Engineer: Which surface does this antibody Fv cover on the target, a HicB family antitoxin from Hyphomicrobiales?

The target sequence: MRHFLAILEDAGPNHAVGVWFPDVPGCFSAGDTFDEALVNAREALASHLALLRSEGAALPSPRTIEELKRDSEVAGELKDYIVAAVDYDEAAISEAAE

The starting design: VH: QVQLQQPGAELVKPGASVKMSCKASGYTITYVDLTWVKQRPGQGLEWIGDIITYYGMMNYNEKFKSKATLTVDTSSSTAYMQLRSLTSEDSAVYYCARIPWGSPKSSEFKNYWGQGTSVTVSS VL: DIVLTQSPVSLAVSLGQRATISCRASESISVFAADGLYWYQQKPGQAPKLLIYRFYKLDSGIPARFSGSGSRTDFTLTIHPVEADDVATYYCQQYFVLVITFGGGTKLEIK

Predicted complex (target, then binder):
């Protein structure tokens, strides 16, 4: 089981919790609660990676939290938002793409 | 300042092809370089496809896969869209745009649109 | 494919009043207006202009009288107070698994 780090924004009760992945541009998720957003993020990540595989696109590689902290374009988000690890199943991605 | 420069108009005959340009200036490449959008007179916006440099792919709306071909010349910062087998249904304004989404830099999102190329297909 | 349905198709609002524009996704594409919902303003003869990204965030230079709200499949653009410069067509847009979808548009007029 591998994971990508995700960033979550909880802007209060009148807004969805938003999710994006620094290492998977264009992959997003949301939910009405933090827990729902994480559940949805797992599905969104799997779907996004499967689509990339099926299109023959370059698959992204996950970075560690330490590597993301050294990226000046991401470091501010790590400070300002909630960070979570979102697992994905490499075997399931390969099966879906085929 | 970021600018997306498109030719203003193209008058073309049915059955022909047209290739239009979108020249970016002041533009730093992101994971989604450029998006193409169609708008027929008096109608809404319709997504054609994207050039996504981060993934090394051209990403098309299935509706347009047989109609449009997207290419890019990174040395000149110019994207191209070719439309083939033109019919009156292809008469529209075609925009190129930078639509930022999914970036870790969401607070720095910059949305830019060209002024559009008006394609008129006439007999 | 997701369809974004905007309502109303057109509306007329008195200056200084509130305009409310709805955007609804046809399917909960697993309930993911996943990258958030975007709102654009387009005036005749002009390119679309971004107002709101990721549900509620104002783009740079957009006045606070524009606001976005909603979640999941039901989203709202609110303009309050409406000014003469707001006469335009408004589009919602969303992004899911590399597919971009626009709503059909809502035309705002001053009555």
């Amino acid at each position: 089981m591998r994971h990508f780090l995700a960033i979550l924004e909880d802007a209060g009760p009148n807004h969805a919790v938003g999710v994006w992945f620094p290492d998977v541009p264009g992959c997003f998720s949301a939910g009405d609660t933090f827990d729902e957003a994480l559940v949805n993020a797992r599905e969104a990540l799997a779907s996004h990676l499967a689509l990339l595989r099926s299109e023959g696109a370059a698959l992204p590689s996950p970075r560690t939290i330490e590597e993301l902290k050294r990226d000046s374009e991401v470091a501010g988000e790590l400070k300002d938002y909630i960070v979570a690890a979102v697992d994905y199943d490499e075997a399931a991605i390969s099966e879906a793409a085929e | 300042q970021v600018q997306l420069q498109q030719p203003g108009a193209e008058l073309v005959k049915p059955g022909a092809s047209v290739k239009m340009s979108c020249k970016a200036s002041g533009y730093t490449i992101t994971y989604v370089d450029l998006t193409w959008v169609k708008q027929r007179p008096g109608q809404g916006l319709e997504w054609i496809g994207d050039i996504i440099t981060y993934y090394g792919m051209m990403n098309y709306n299935e509706k347009f896969k047989s109609k449009a071909t997207l290419t890019v010349d990174t040395s000149s910062s110019t994207a191209y869209m070719q439309l083939r087998s033109l019919t009156s249904e292809d008469s529209a304004v075609y925009y190129c745009a930078r639509i930022p989404w999914g970036s870790p830099k969401s607070s720095e999102f910059k949305n830019y649109w060209g002024q559009g190329t008006s394609v008129t297909v006439s007999s | 494919d997701i369809v974004l349905t905007q309502s109303p198709v057109s509306l007329a609002v008195s200056l200084g009043q509130r305009a409310t524009i709805s955007c609804r996704a046809s399917e909960s594409i697993s309930v993911f207006a996943a990258d958030g919902l975007y709102w654009y303003q387009q005036k005749p003869g002009q390119a679309p202009k971004l107002l709101i990204y990721r549900f509620y965030k104002l783009d740079s230079g957009i006045p606070a009288r524009f606001s976005g709200s909603g979640s999941r499949t039901d989203f709202t653009l609110t303009i309050h107070p409406v000014e003469a410069d707001d006469v335009a067509t408004y589009y919602c847009q969303q992004y899911f698994v590399l597919v971009i979808t626009f709503g059909g548009g809502t035309k705002l007029e001053i009555k």

Analyst: It covers strands bearing W20 and F28, the loop at P25 and G26, a helix carrying H48, L51 and L52, and acidic residues around the edges. The structures and the direction of each binding change are computed predictions, with no measurement to confirm them. Numbering is sequential along each chain, and residues without a heavy-chain or light-chain label belong to the target.

Engineer: What happens with heavy-chain Y55M plus light-chain V31L and F32W?

Analyst: The tyrosine, in CDR-H2, lies against P25, L52 and P60 and hydrogen-bonds to H48 and the backbones of P25 and A58. The valine has no stable partner, and the phenylalanine touches N40. This mutant ranks far worse, with no reliable pose. Losing the tyrosine's ring and hydroxyl is a plausible cause, though the mutations are not separated.

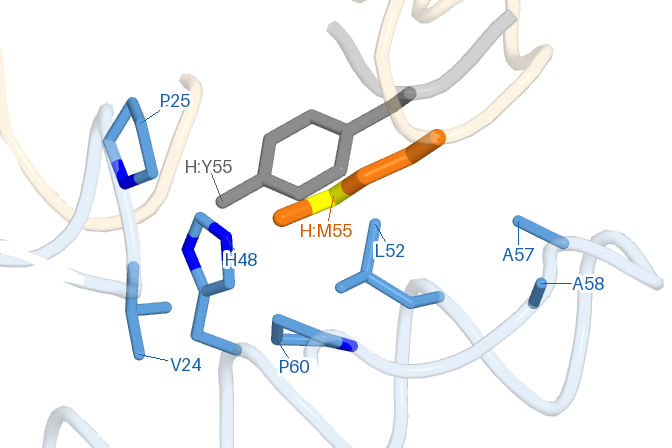
Heavy-chain Y55M near P25, H48 and L52, with the old side chain gray, the new one orange and target residues blue. Here and below, any dashes link polar atoms that lie close in one sampled model; the discussion ignores those that don't recur across predictions.

Engineer: What about heavy-chain Y55H and S103F with light-chain F32M?

Analyst: The same tyrosine and phenylalanine change, along with a serine that grazes W20 and E77. Predicted affinity decreases sharply, and the binder cannot be placed confidently. Histidine is aromatic and polar but may be too short to stand in for tyrosine.

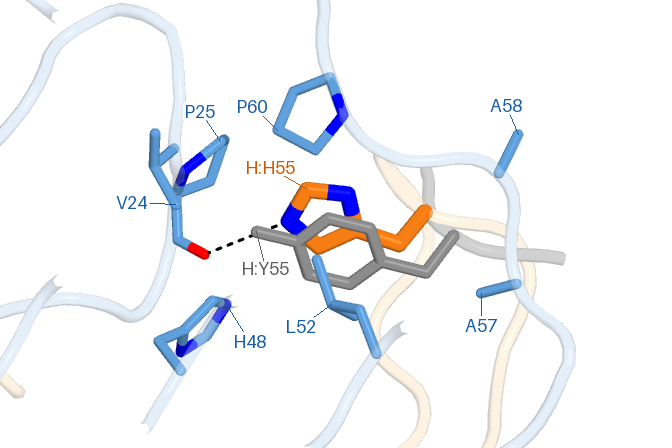
Heavy-chain Y55H among P25, H48, L52 and P60.

Engineer: And light-chain A34I with D35E?

Analyst: In CDR-L1, the alanine brushes F28 and S29, and the aspartate rests on F28. Predicted binding is essentially unchanged. Isoleucine reaches A16, while glutamate touches G18 and F28 but approaches the negative E9. Repulsion may offset the added packing.

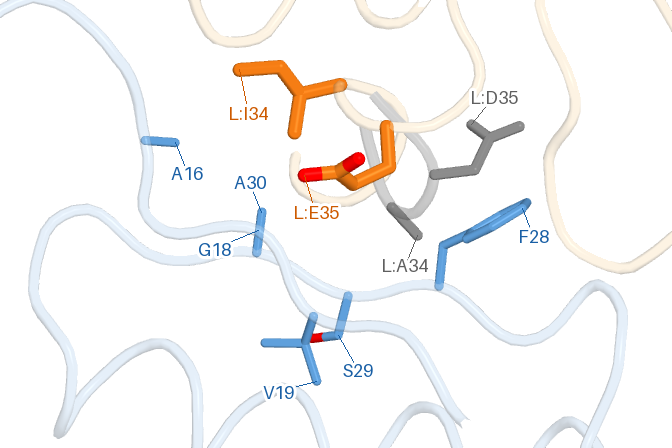
Light-chain A34I and D35E beside A16, G18 and F28.

Engineer: How does heavy-chain G102D fare with light-chain V31P and L98T?

Analyst: The glycine skims F28, the valine has no steady contact, and the leucine lies on H48 and L51. By the model, this mutant is far less likely to bind. No dependable pose shows why, but threonine offers less nonpolar surface, and the other mutations could distort their loops.

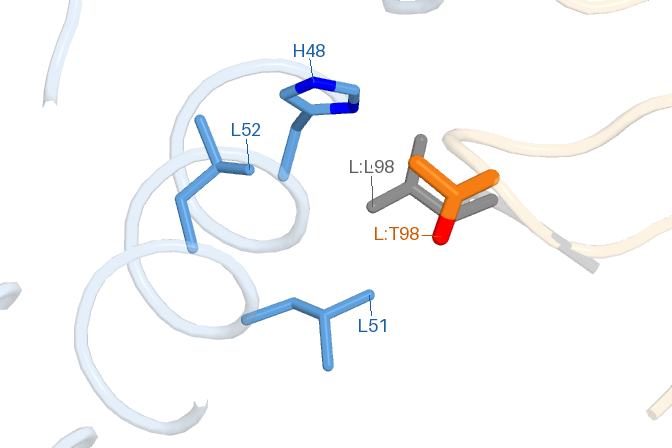
Light-chain L98T, overlaid on the earlier pose, near H48, L51 and L52.

Engineer: Take heavy-chain P104D with light-chain F32I and L98Y.

Analyst: The proline lightly touches W20 and E77, the phenylalanine meets N40, and the leucine covers H48 and L51. The mutant ranks worse. Aspartate finds no partner and isoleucine only brushes F28 and S29. Tyrosine keeps the leucine's contacts and adds hydrogen bonds to H48 and the P25 backbone, so new hydrogen bonds alone do not ensure a predicted gain.

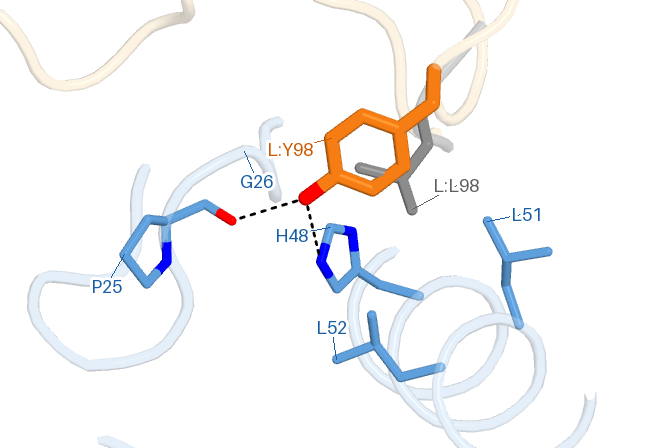
Light-chain L98Y beside P25, H48 and L51.

Engineer: What comes of heavy-chain G102A and light-chain R54Y?

Analyst: The glycine is just within reach of F28, and the arginine leans on W20. The ranking stays about level. Alanine remains marginal, while tyrosine touches G18 and hydrogen-bonds to the V19 backbone, apparently an even trade.

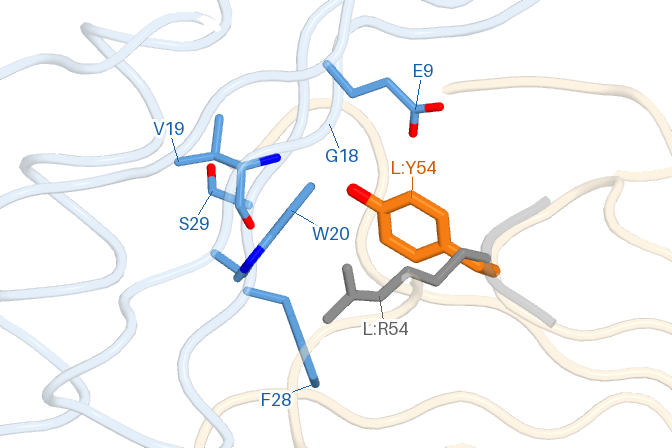
Light-chain R54Y near G18, V19 and W20.

Engineer: And light-chain F32A with D35S?

Analyst: The old side chains touch N40 and F28, respectively. Predicted affinity hardly moves. Alanine makes only glancing contacts, serine still meets F28, and light-chain R54 leaves W20. Neither the ring nor the negative charge seems essential.

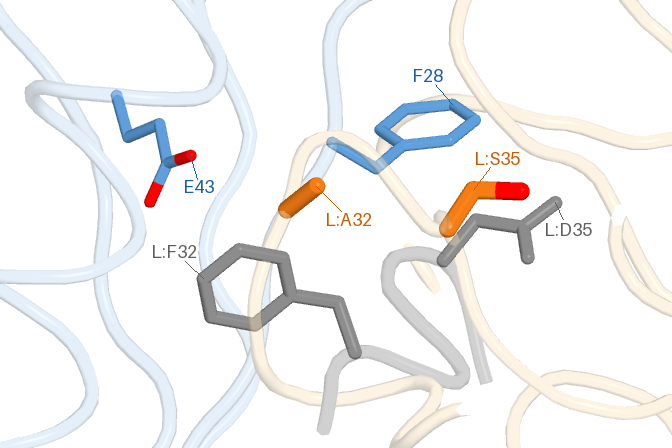
Light-chain F32A and D35S near F28 and E43, with the old binder overlaid on the new pose.

Engineer: What about heavy-chain Y55P with light-chain S30R and V97L?

Analyst: The tyrosine bridges P25, H48 and A58, the serine grazes N40, and the valine sits on L51. Predicted binding is greatly reduced, and no trustworthy pose emerges. Proline lacks the aromatic ring, the hydroxyl and a backbone NH. Three replacements of this tyrosine now accompany large losses, though always alongside other mutations.

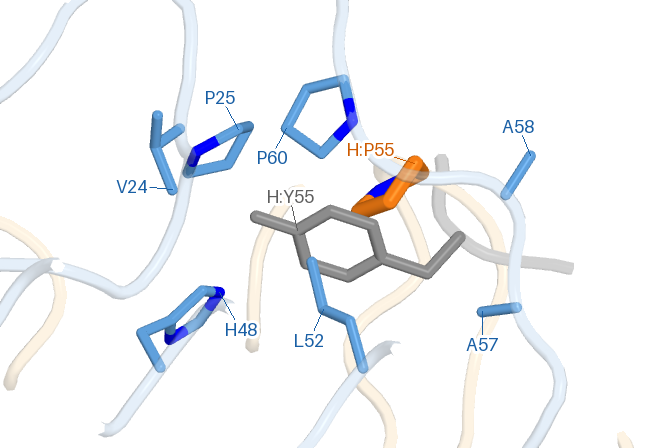
Heavy-chain Y55P near P25, H48 and A58.

Engineer: Suppose heavy-chain Y54K is paired with light-chain D35E.

Analyst: This tyrosine rests on P25, and the aspartate on F28. The pair ranks far worse, leaving the pose uncertain. Since the glutamate is tolerated in an earlier mutant, suspicion falls on the lysine, which has no flat ring to lay against P25.

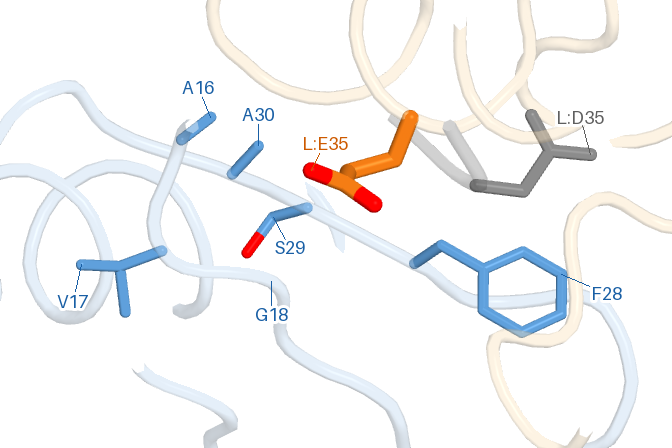
Light-chain D35E near A16, G18 and F28.

Engineer: How do heavy-chain Y31K and P104E do?

Analyst: That tyrosine also touches P25, and the proline skims W20 and E77. By the model, binding is about as likely as before. Lysine makes no lasting contact, so this tyrosine appears dispensable. Glutamate hydrogen-bonds to Y81 but sits near E9, effects that may cancel.

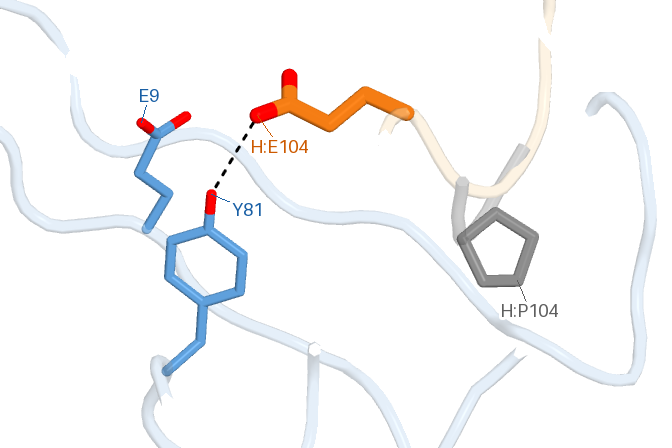
Heavy-chain P104E with E9 and Y81, the old binder overlaid on the new pose.

Engineer: And heavy-chain K105R with light-chain F32G and F55L?

Analyst: The lysine, in CDR-H3, has a hydrogen bond to E77 involving the backbone. The first phenylalanine touches N40, the second A16 and A30. Predicted affinity increases, and this mutant replaces the starting design as the running best. Arginine lies along E77 and forms a salt bridge with D80, while glycine barely reaches S29 and A30 and leucine has no steady partner. Arginine's broad, positive tip suits this acidic patch and may explain the gain, although it is not tested alone.

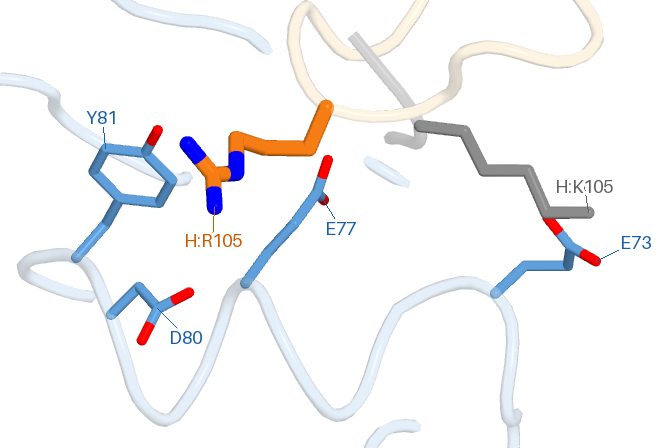
Heavy-chain K105R among E73, E77, D80 and Y81.

Engineer: From there, what do heavy-chain S106R and light-chain A34Y and Y56N do?

Analyst: The serine brushes E73 and the alanine A30. The tyrosine hydrogen-bonds to E9 and lies against A11 and H15. Predicted binding is reduced relative to the running best. Arginine still only brushes E73, the new tyrosine reaches A16, and asparagine holds none of the old contacts. The pose shifts, and heavy-chain S103 and R105 lose contacts with E77, so the cost may be spread across both chains.

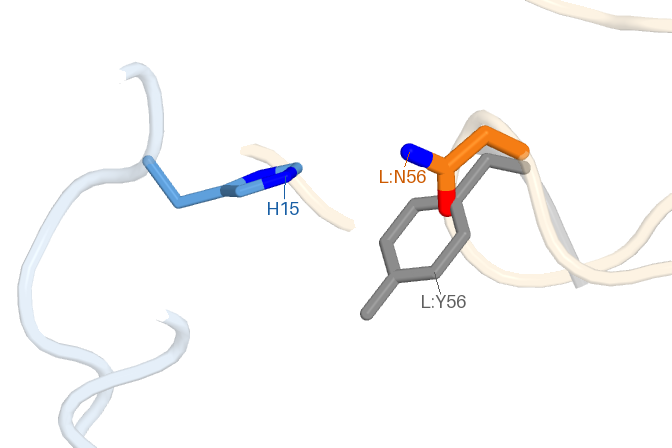
Light-chain Y56N near H15, with the old binder overlaid on the new pose.

Engineer: What about heavy-chain W101F and S103G with light-chain Y56D?

Analyst: In the running best, the tryptophan covers P25, G26 and F28, the serine touches W20 and hydrogen-bonds to E77, and the tyrosine spans E9, A11 and H15. This mutant is less likely to bind, by the model. The pose moves, phenylalanine misses F28, and glycine gives up the serine's contacts. Aspartate hydrogen-bonds to H15, but light-chain K57 loses its salt bridge with E9. The smaller side chains probably leave too much surface uncovered.

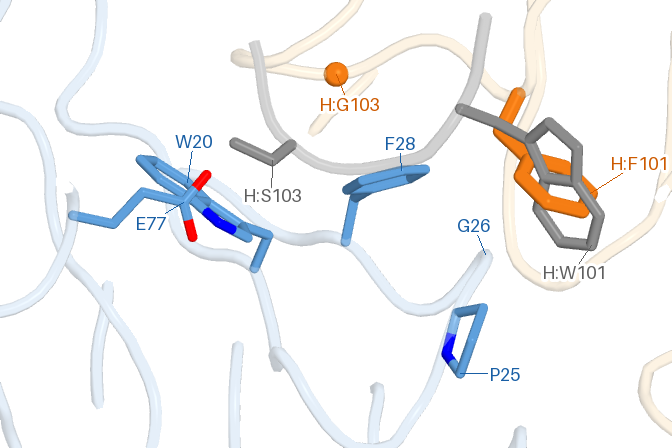
Heavy-chain W101F and S103G around W20, P25, F28 and E77.

Engineer: And light-chain G36W with L55G?

Analyst: Neither old residue has a steady target contact. The mutant ranks better and becomes the running best. Tryptophan spreads over G18, W20, F28 and S29 and hydrogen-bonds to the S29 backbone, while glycine stays out of contact. Heavy-chain R105 gains a hydrogen bond to Y81, heavy-chain S107 gains one to E73, and heavy-chain F109 meets F28. The large ring probably fills empty space over the strands, though the glycine may help by making room.

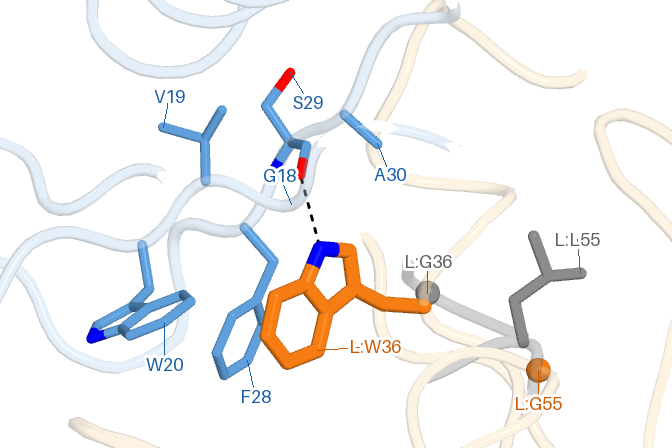
Light-chain G36W and L55G beside G18, W20, F28 and S29.

Engineer: What follows from heavy-chain P104R and S106F with light-chain V31N?

Analyst: These positions now rest on W20, E73 and N40, respectively. Predicted affinity decreases steeply. In a shifted pose, arginine forms a salt bridge with D71 but nears the positive R63, phenylalanine has no stable partner, and asparagine grazes F28. Heavy-chain W101 leaves P25 and G26, suggesting that the new contacts come at the expense of central ones.

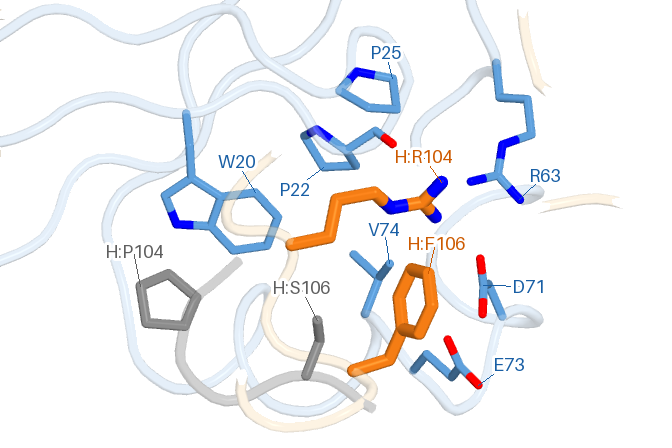
Heavy-chain P104R and S106F near W20, D71 and E73, with the old binder overlaid on the new pose.

Engineer: Which design is best overall?

Analyst: The one carrying heavy-chain K105R and light-chain F32G, G36W and F55G, the last by way of leucine. It ranks far better than the start, with a moderately confident predicted interface.

Its sequence: VH: QVQLQQPGAELVKPGASVKMSCKASGYTITYVDLTWVKQRPGQGLEWIGDIITYYGMMNYNEKFKSKATLTVDTSSSTAYMQLRSLTSEDSAVYYCARIPWGSPRSSEFKNYWGQGTSVTVSS VL: DIVLTQSPVSLAVSLGQRATISCRASESISVGAADWLYWYQQKPGQAPKLLIYRGYKLDSGIPARFSGSGSRTDFTLTIHPVEADDVATYYCQQYFVLVITFGGGTKLEIK

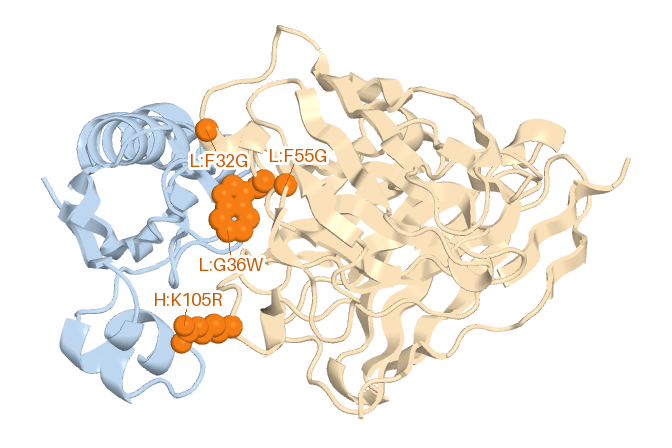
The final complex, with the target pale blue, the binder pale orange and side chains that differ from the start as orange spheres.

Engineer: So what does this target want from a binder?

Analyst: The predictions favor aromatic rings around P25: tyrosines at heavy-chain positions 54 and 55, the latter also hydrogen-bonding to H48, and tryptophan at heavy-chain 101. They favor light-chain W36 over W20 and F28, light-chain Y56 against H15, and nonpolar light-chain V97 and L98 on L51. At the acidic edges, they favor heavy-chain R105 for D80, light-chain K57 for E9 and light-chain R72 for D32 and E36. Light-chain positions 32 and 55 can be small.

They argue against replacing those aromatics, or adding charge and bulk to CDR-H3 where it may displace existing contacts. Because every mutant combines mutations, these preferences remain inferences.